Nanobody mutations at the surface of a bacterial transcriptional regulator

The nanobody covers a mostly helical surface near the N terminus of its target, a bacterial transcriptional regulator. Leucine, phenylalanine and isoleucine side chains form a hydrophobic patch there, with acidic and basic residues around it.

Target sequence: MVLTRDFKETVKERAARDPAFAKAMLDEAATAFLNGEPHVARLILRDLVNASVGFEALAAQTNRPSKSLHRMLSEKGNPSMDNLAAIFGAVRERLGVSIVAHAVELA

Starting nanobody: EVQLVESGGGLVQPGRSLTLSCAASGFTISSYVMGWYRQAPGKQRELVAAILRKLIAYADSVKGRFTISRDNAKNSIYLQMNSLRPEDTALYYCAADKYSDDAGYWGQGTQVTVSS

Here is the predicted structure of the unmutated complex.
């Protein structure tokens, strides 16, 4: 998939050097998940982990094997609620942020 | 049936502006990576700009001159091209794929020619 690959490389490079962009990626991953698009959420999280935290550090921080985390955030991954919460928690902590959700009216 | 239909191309003088449009049908663009590619004669197709939700990427050669945007209500994306240069001459394609999907979609392209 050429378009997705080109997009991923560009956003990973920016997330590595721009903390505000990394935080925006986290926001979009959470938003996608909460609005019923977990495939988008998983893959944004994967790119954010690769660009910021790294899978080895994530593994140490969540006390989970790195290979398992890679699989969870793959195209066909299906992490449990507890696993997804641990991943969001680790990334959130590393970026120094809290996430607050608000329900809004559909337009 | 999935379709991506580009419009807005044409012949313009250097320094002028154009807006390209891409209307999508057969799917809802809101969860897709949407983008613009261009291909000049004898060159490889290259990414110009891409958008996923609020995340936007640009090729270095167009940063500050081109702006990608989306209108979910019209199921369309746009490329505002300012300060056009002869090297921007190319066939411009709208593209879409799911972030991890095997399938991608391409439009037929719209020609942009920047010449004196």
């Amino acid at each position: 998939m050429v378009l997705t690959r080109d997009f991923k490389e560009t956003v990973k490079e920016r997330a590595a050097r721009d903390p505000a962009f990394a935080k925006a990626m986290l926001d979009e991953a959470a938003t996608a998940f909460l609005n019923g698009e977990p495939h988008v959420a998983r893959l944004i999280l994967r790119d954010l982990v690769n660009a910021s935290v790294g899978f080895e550090a994530l593994a140490a921080q969540t006390n989970r094997p790195s290979k398992s985390l890679h699989r969870m955030l793959s195209e066909k991954g299906n992490p449990s609620m507890d696993n997804l919460a641990a991943i969001f928690g680790a990334v959130r902590e590393r970026l120094g942020v809290s996430i607050v959700a608000h329900a809004v009216e559909l337009a | 049936e999935v379709q991506l239909v580009e419009s807005g191309g044409g012949l313009v003088q250097p320094g002028r502006s154009l807006t390209l449009s891409c209307a999508a049908s057969g799917f809802t663009i809101s969860s897709y990576v949407m983008g613009w590619y261009r291909q000049a004669p004898g060159k490889q197709r290259e990414l110009v700009a891409a958008i996923l939700r609020k995340l936007i990427a640009y090729a270095d050669s167009v940063k500050g001159r081109f702006t990608i945007s989306r209108d979910n209500a019209k199921n369309s994306i746009y490329l505002q091209m300012n300060s056009l240069r002869p090297e921007d001459t190319a066939l411009y394609y709208c593209a879409a794929d799911k972030y991890s999907d095997d399938a991608g979609y391409w439009g037929q392209g719209t020609q942009v020619t920047v010449s004196s």

All structures and binding outcomes here are computational estimates, with no measurement behind them. Residues are numbered sequentially along each chain, not by an antibody scheme. Each mutant is built on, and compared with, the working design, the best sequence up to that point.

The first mutant combines L55F with D101G and is predicted to bind worse than the start. In CDR2, Leu55 lies against the target's Phe21, Ala24, Met25, Glu28 and Ile44, and phenylalanine trades Ile44 for Phe7. In CDR3, glycine gives up Asp101's glancing contacts with target Met1 and Glu75. Either mutation could be responsible, and neither is kept.

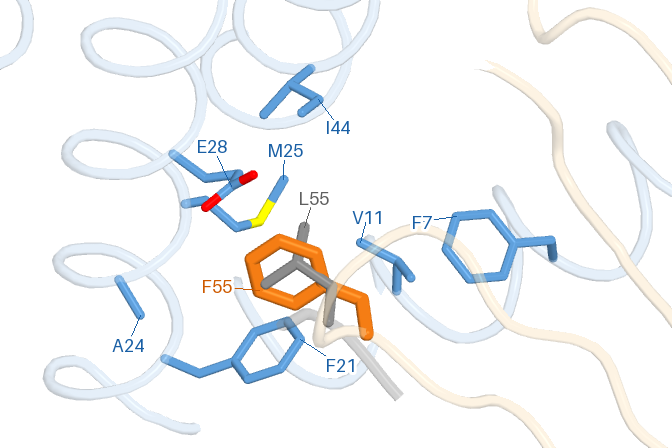
L55F among target Phe7, Phe21, Met25 and Ile44, with the old side chain gray, the new one orange and target residues blue. Each close-up shows one of several predicted models, with close polar atoms joined by dashes; the text follows the consensus of the predictions, so the two can differ.

D97A, in CDR3, is predicted to stabilize the complex. The aspartate touches target Met1 and Leu3 and hydrogen-bonds to Thr4, whereas alanine keeps only the Leu3 contact. Binder Tyr99 also gains a backbone hydrogen bond to target Lys8. Burying a carboxylate beside hydrophobic residues may cost more than its hydrogen bond repays. D97A enters the working design.

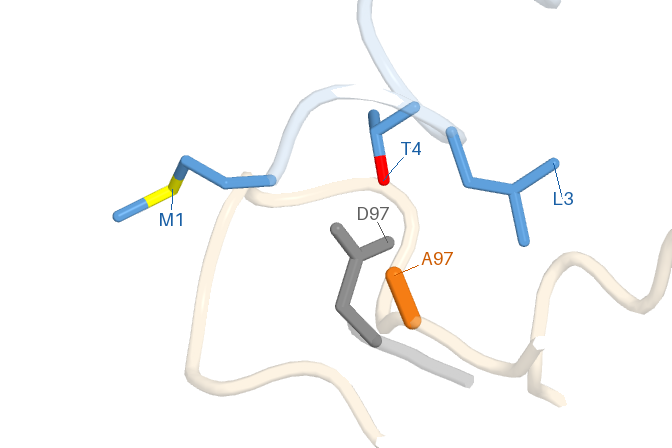
D97A beside target Met1, Leu3 and Thr4.

Y99A is predicted to impair binding. This CDR3 tyrosine rests against target Phe7, Lys8, Leu43 and Ile44 and hydrogen-bonds to Asp47. Alanine only grazes Thr4, Val40 and Leu43, presumably leaving the space between them unfilled.

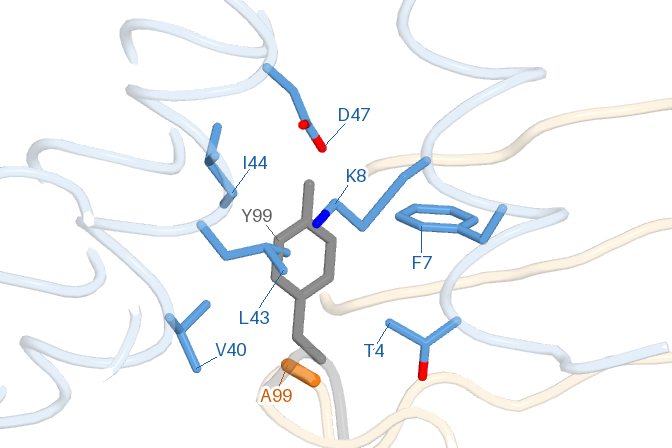
Y99A with target Phe7, Lys8, Leu43, Ile44 and Asp47.

Together, A95V and Y99E are predicted to be deleterious. Valine sits more closely against target Leu3 than Ala95 does, but glutamate abandons the tyrosine's partners for target Glu75 and a backbone hydrogen bond to Thr4. A carboxylate seems ill suited to a hydrophobic site next to target Asp47, although the two mutations' effects cannot be separated.

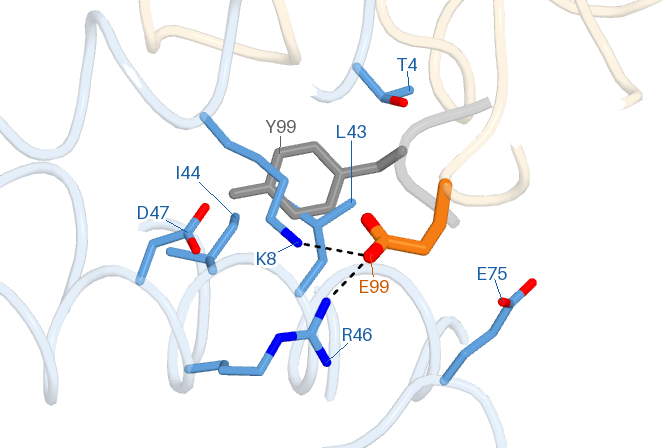
Y99E with target Thr4, Leu43, Asp47 and Glu75.

A95L alone is predicted to diminish binding. Leucine turns a marginal contact with target Leu3 into a full one, but binder Ala97 loses its own contact with that residue. The larger side chain may simply displace its CDR3 neighbor, and Ala95 stays.

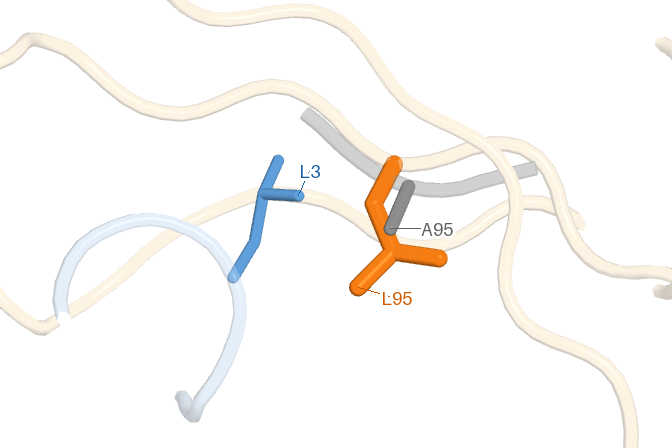
A95L next to target Leu3.

With A57N, the nanobody is predicted to bind worse. Ala57, in CDR2, touches target Phe7 and Thr10, and asparagine retains only Thr10. Binder Ile56 gains a backbone hydrogen bond to target Arg14, but that apparently does not make up for replacing a methyl group against the aromatic ring with a polar side chain.

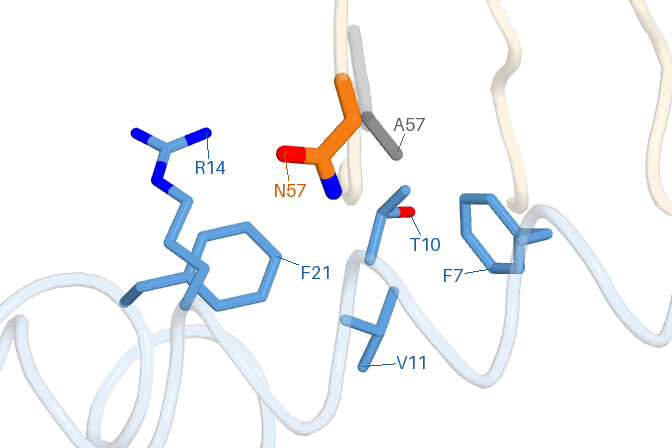
A57N near target Phe7, Thr10 and Arg14.

K98I is predicted to destabilize the complex. This CDR3 position hydrogen-bonds to target Thr4 through its backbone with either side chain. Elsewhere, binder Tyr99 loses its backbone bond to target Lys8, while binder Ser31 and Ser100 gain hydrogen bonds to target Glu37 and Glu75, respectively. These mixed changes do not clearly explain the result.

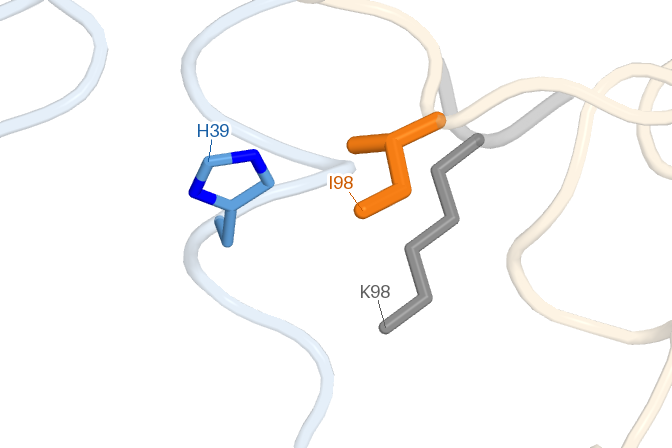
K98I with target His39.

G104F, late in CDR3, is predicted to impair binding. Glycine hardly reaches target Met1, while phenylalanine settles against Val2 and Leu3. However, the binder's framework Tyr37 loses both its Val2 contact and its hydrogen bond to the Leu3 backbone, suggesting that the two rings compete for the same stretch of target.

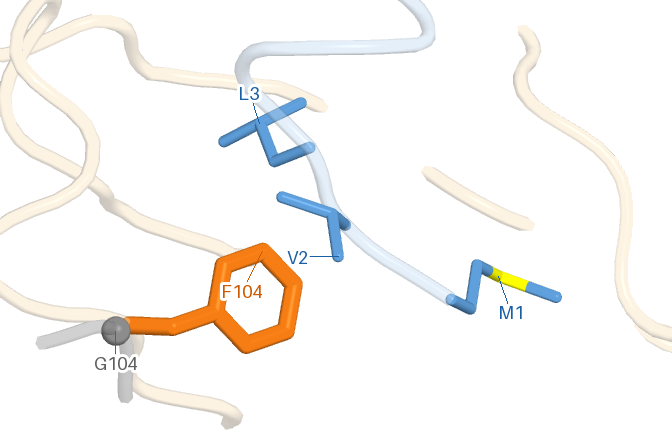
G104F beside target Met1, Val2 and Leu3.

The charge reversal R53E is predicted to be deleterious. Arg53, in CDR2, forms a salt bridge with target Glu37 and lies against Glu28 and Ala32. Glutamate loses the bridge and the Ala32 contact and brings a negative charge close to Glu28, so attraction probably gives way to repulsion.

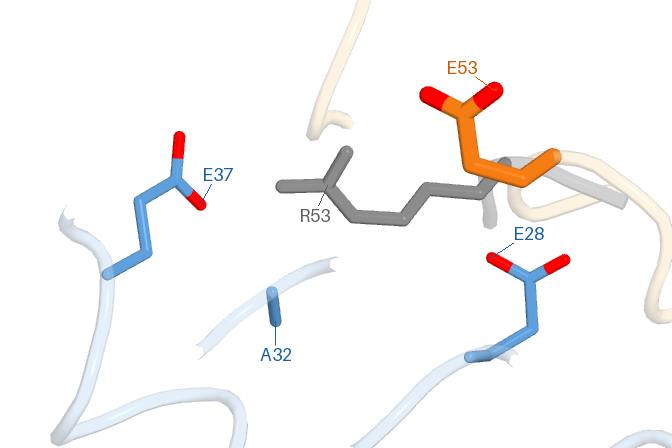
R53E facing target Glu28, Ala32 and Glu37.

The mutant carrying L55F and Y99F is predicted to bind far worse. It cannot be placed reliably on the target, so its contacts are unknown. Phenylalanine lacks the hydroxyl that Tyr99 offers target Asp47, and it is bulkier than Leu55 beside target Phe21 and Met25. Both could matter, but neither is tested alone. The working design still carries only D97A.

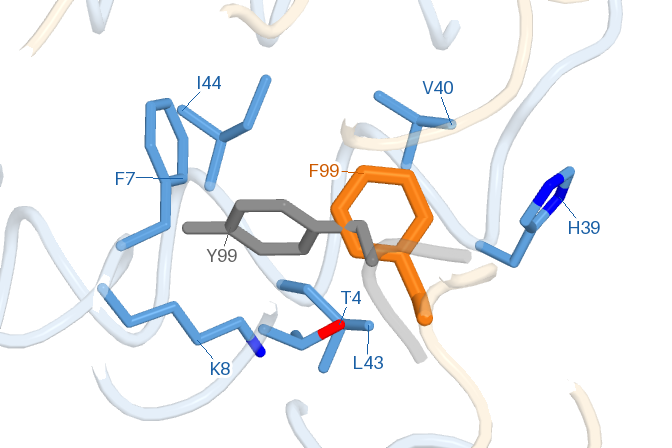
Y99F in an uncertain placement near target Phe7, Lys8, Leu43 and Ile44.

Y99L is predicted to diminish binding. Leucine keeps contact with target Lys8 and Leu43 and adds Val40, but loses Phe7, Ile44 and the hydrogen bonds to Lys8 and Asp47. Hydrophobicity alone appears insufficient without the tyrosine's reach and polar tip.

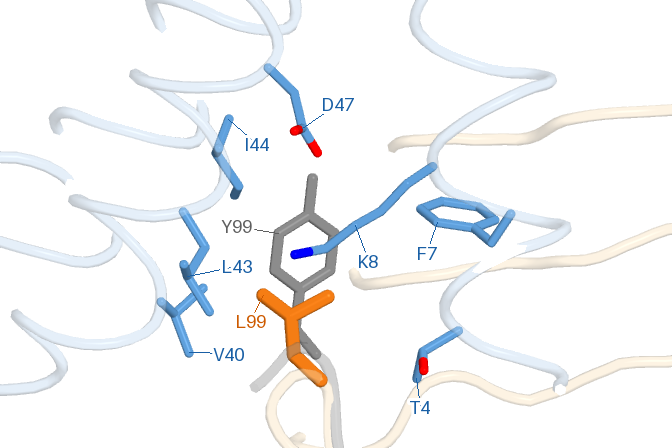
Y99L among target Phe7, Lys8, Val40, Leu43 and Asp47.

Pairing V33I with A103G is predicted to improve binding. In CDR1, isoleucine preserves the valine's contacts with target Leu3 and Phe7 and extends to Thr4. In CDR3, Ala103 has no steady partner, and glycine just brushes target Met1. Binder Asp101 gains a hydrogen bond to the Met1 backbone, and binder Trp106 meets target Val2. Fuller packing, a more pliable loop or both may contribute, and both mutations are carried forward.

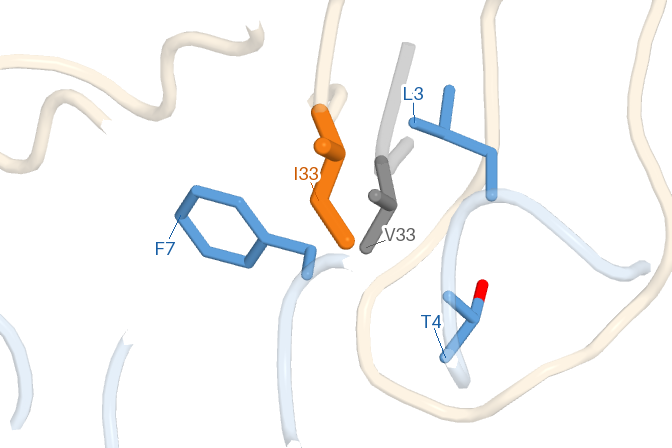
V33I against target Leu3, Thr4 and Phe7.

L52F is predicted to boost binding. In the working design, this CDR2 leucine touches target Phe7 and Glu28. Phenylalanine keeps Phe7 and exchanges Glu28 for Val40, while binder Lys54 gains a backbone hydrogen bond to Glu28. The ring plausibly spans the hydrophobic patch better, leaving the acid to a polar partner. L52F joins the working design.

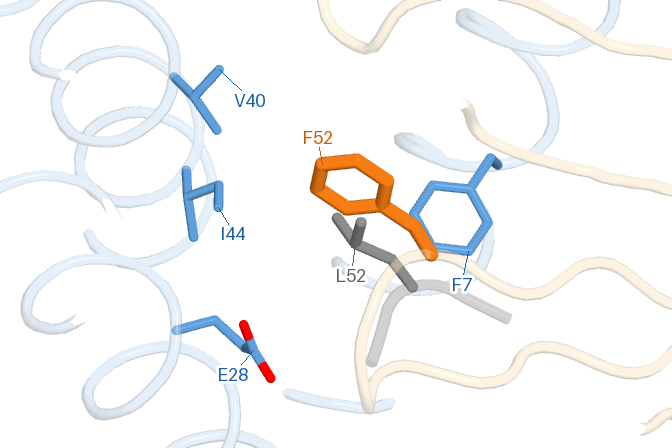
L52F with target Phe7, Glu28, Val40 and Ile44.

G35E is predicted to destabilize the complex severely. Gly35, in CDR1, only skims target Leu3, and glutamate makes little contact with Leu3 or Phe7. Its binder neighbors change more: Ile33 and Tyr37 both lose Leu3, and Tyr37 loses its hydrogen bond to target Asp6. A charged side chain wedged here probably pushes the target away.

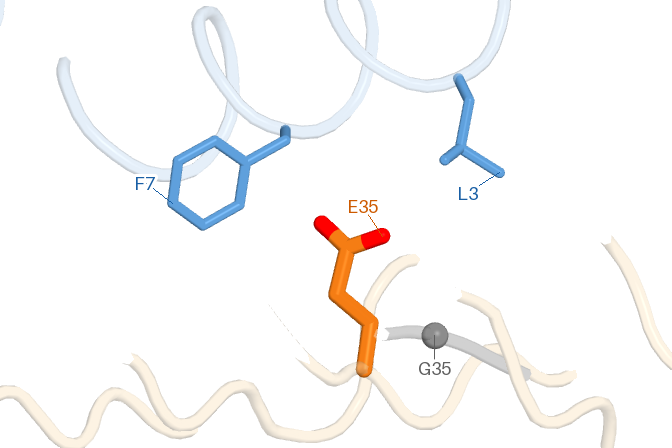
G35E near target Leu3 and Phe7.

I33L is predicted to bind worse. Both isomers touch target Leu3, Thr4 and Phe7, so the contacts offer no explanation. The branching near the backbone that isoleucine shares with valine may matter, but that is conjecture. Ile33 is retained.

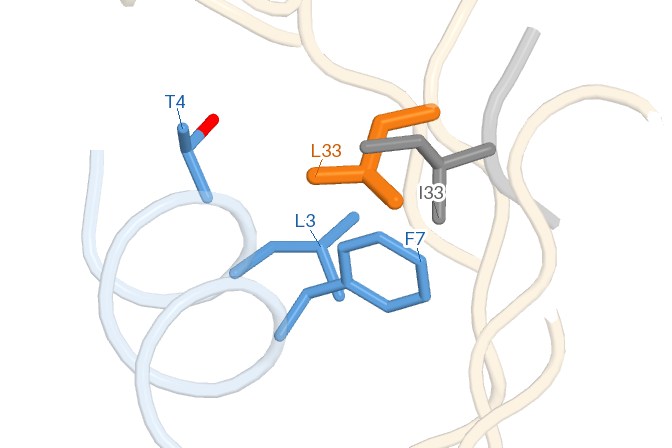
I33L beside target Leu3, Thr4 and Phe7.

Y99A, now made in the design containing Ile33, Phe52 and Gly103, is predicted to be strongly deleterious. The packing against target Phe7, Lys8, Leu43 and Ile44 disappears along with the hydrogen bonds to Lys8 and Asp47, leaving a faint touch on Thr4. Binder Lys54 also loses its bond to target Glu28. The gains elsewhere do not seem to make the tyrosine dispensable.

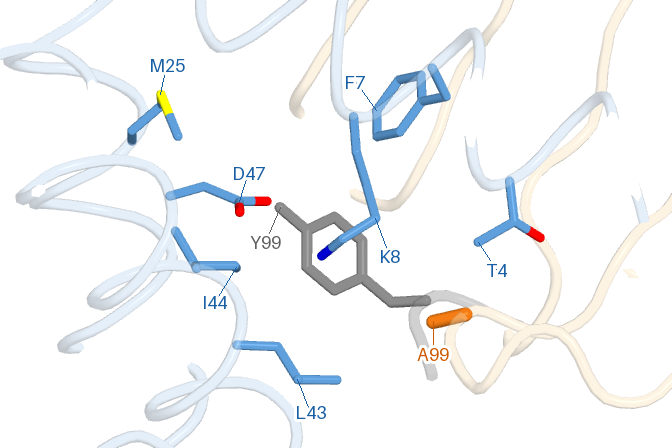
Y99A with target Thr4, Phe7, Lys8, Leu43, Ile44 and Asp47.

A97L with D101I is predicted to impair binding greatly. Leu97 adds target Thr4 to the alanine's Leu3 contact, and Ile101 makes a backbone hydrogen bond to Thr4, which the aspartate only grazes. Meanwhile binder Ile33 loses Leu3 and Thr4, and binder Tyr37 loses its bond to target Asp6. Crowding is a reasonable reading, though it cannot be pinned on either mutation.

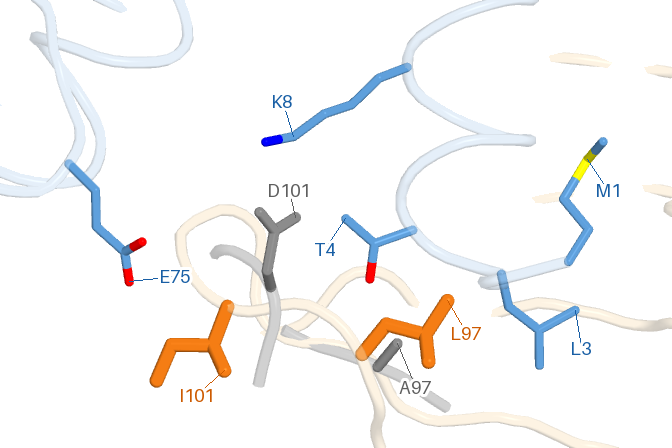
A97L and D101I near target Met1, Leu3, Thr4, Lys8 and Glu75.

A97G is predicted to be neutral. Glycine exchanges the alanine's packing against target Leu3 for light contacts with Met1, Leu3 and Thr4. This suggests that D97A helps mainly by removing the aspartate, with the methyl group adding little. The working design keeps alanine.

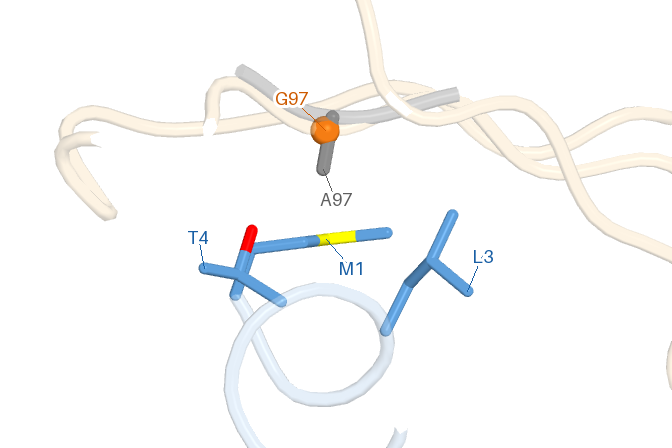
A97G beside target Met1, Leu3 and Thr4.

The best design overall carries V33I, L52F, D97A and A103G. It is predicted to bind far better than the start, and its interface is modelled with confidence.

Final nanobody: EVQLVESGGGLVQPGRSLTLSCAASGFTISSYIMGWYRQAPGKQRELVAAIFRKLIAYADSVKGRFTISRDNAKNSIYLQMNSLRPEDTALYYCAAAKYSDDGGYWGQGTQVTVSS

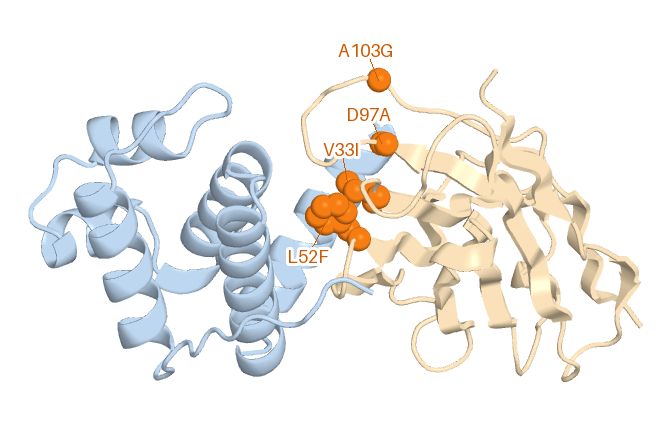
The whole final complex, with the target pale blue, the binder pale orange and side chains that differ from the start as orange spheres.

For this target, the predictions favor close hydrophobic packing around its Leu3 and Phe7, supplied by isoleucine at binder position 33 and phenylalanine at 52. Position 99 wants tyrosine, whose ring covers the hydrophobic patch while its hydroxyl reaches target Asp47. Binder Tyr37 holds target Val2, Leu3 and Asp6, binder Leu55 covers target Phe21 and Met25, and a positive residue at 53 suits the acidic edge formed by target Glu28 and Glu37.

Around these contacts, the predictions favor small binder residues: glycine at 35 and 104, alanine at 57 and 95, and either at 97. They argue against acidic side chains at 35, 53 and 97, and against added bulk near the target's N terminus that gains a contact by displacing an existing one.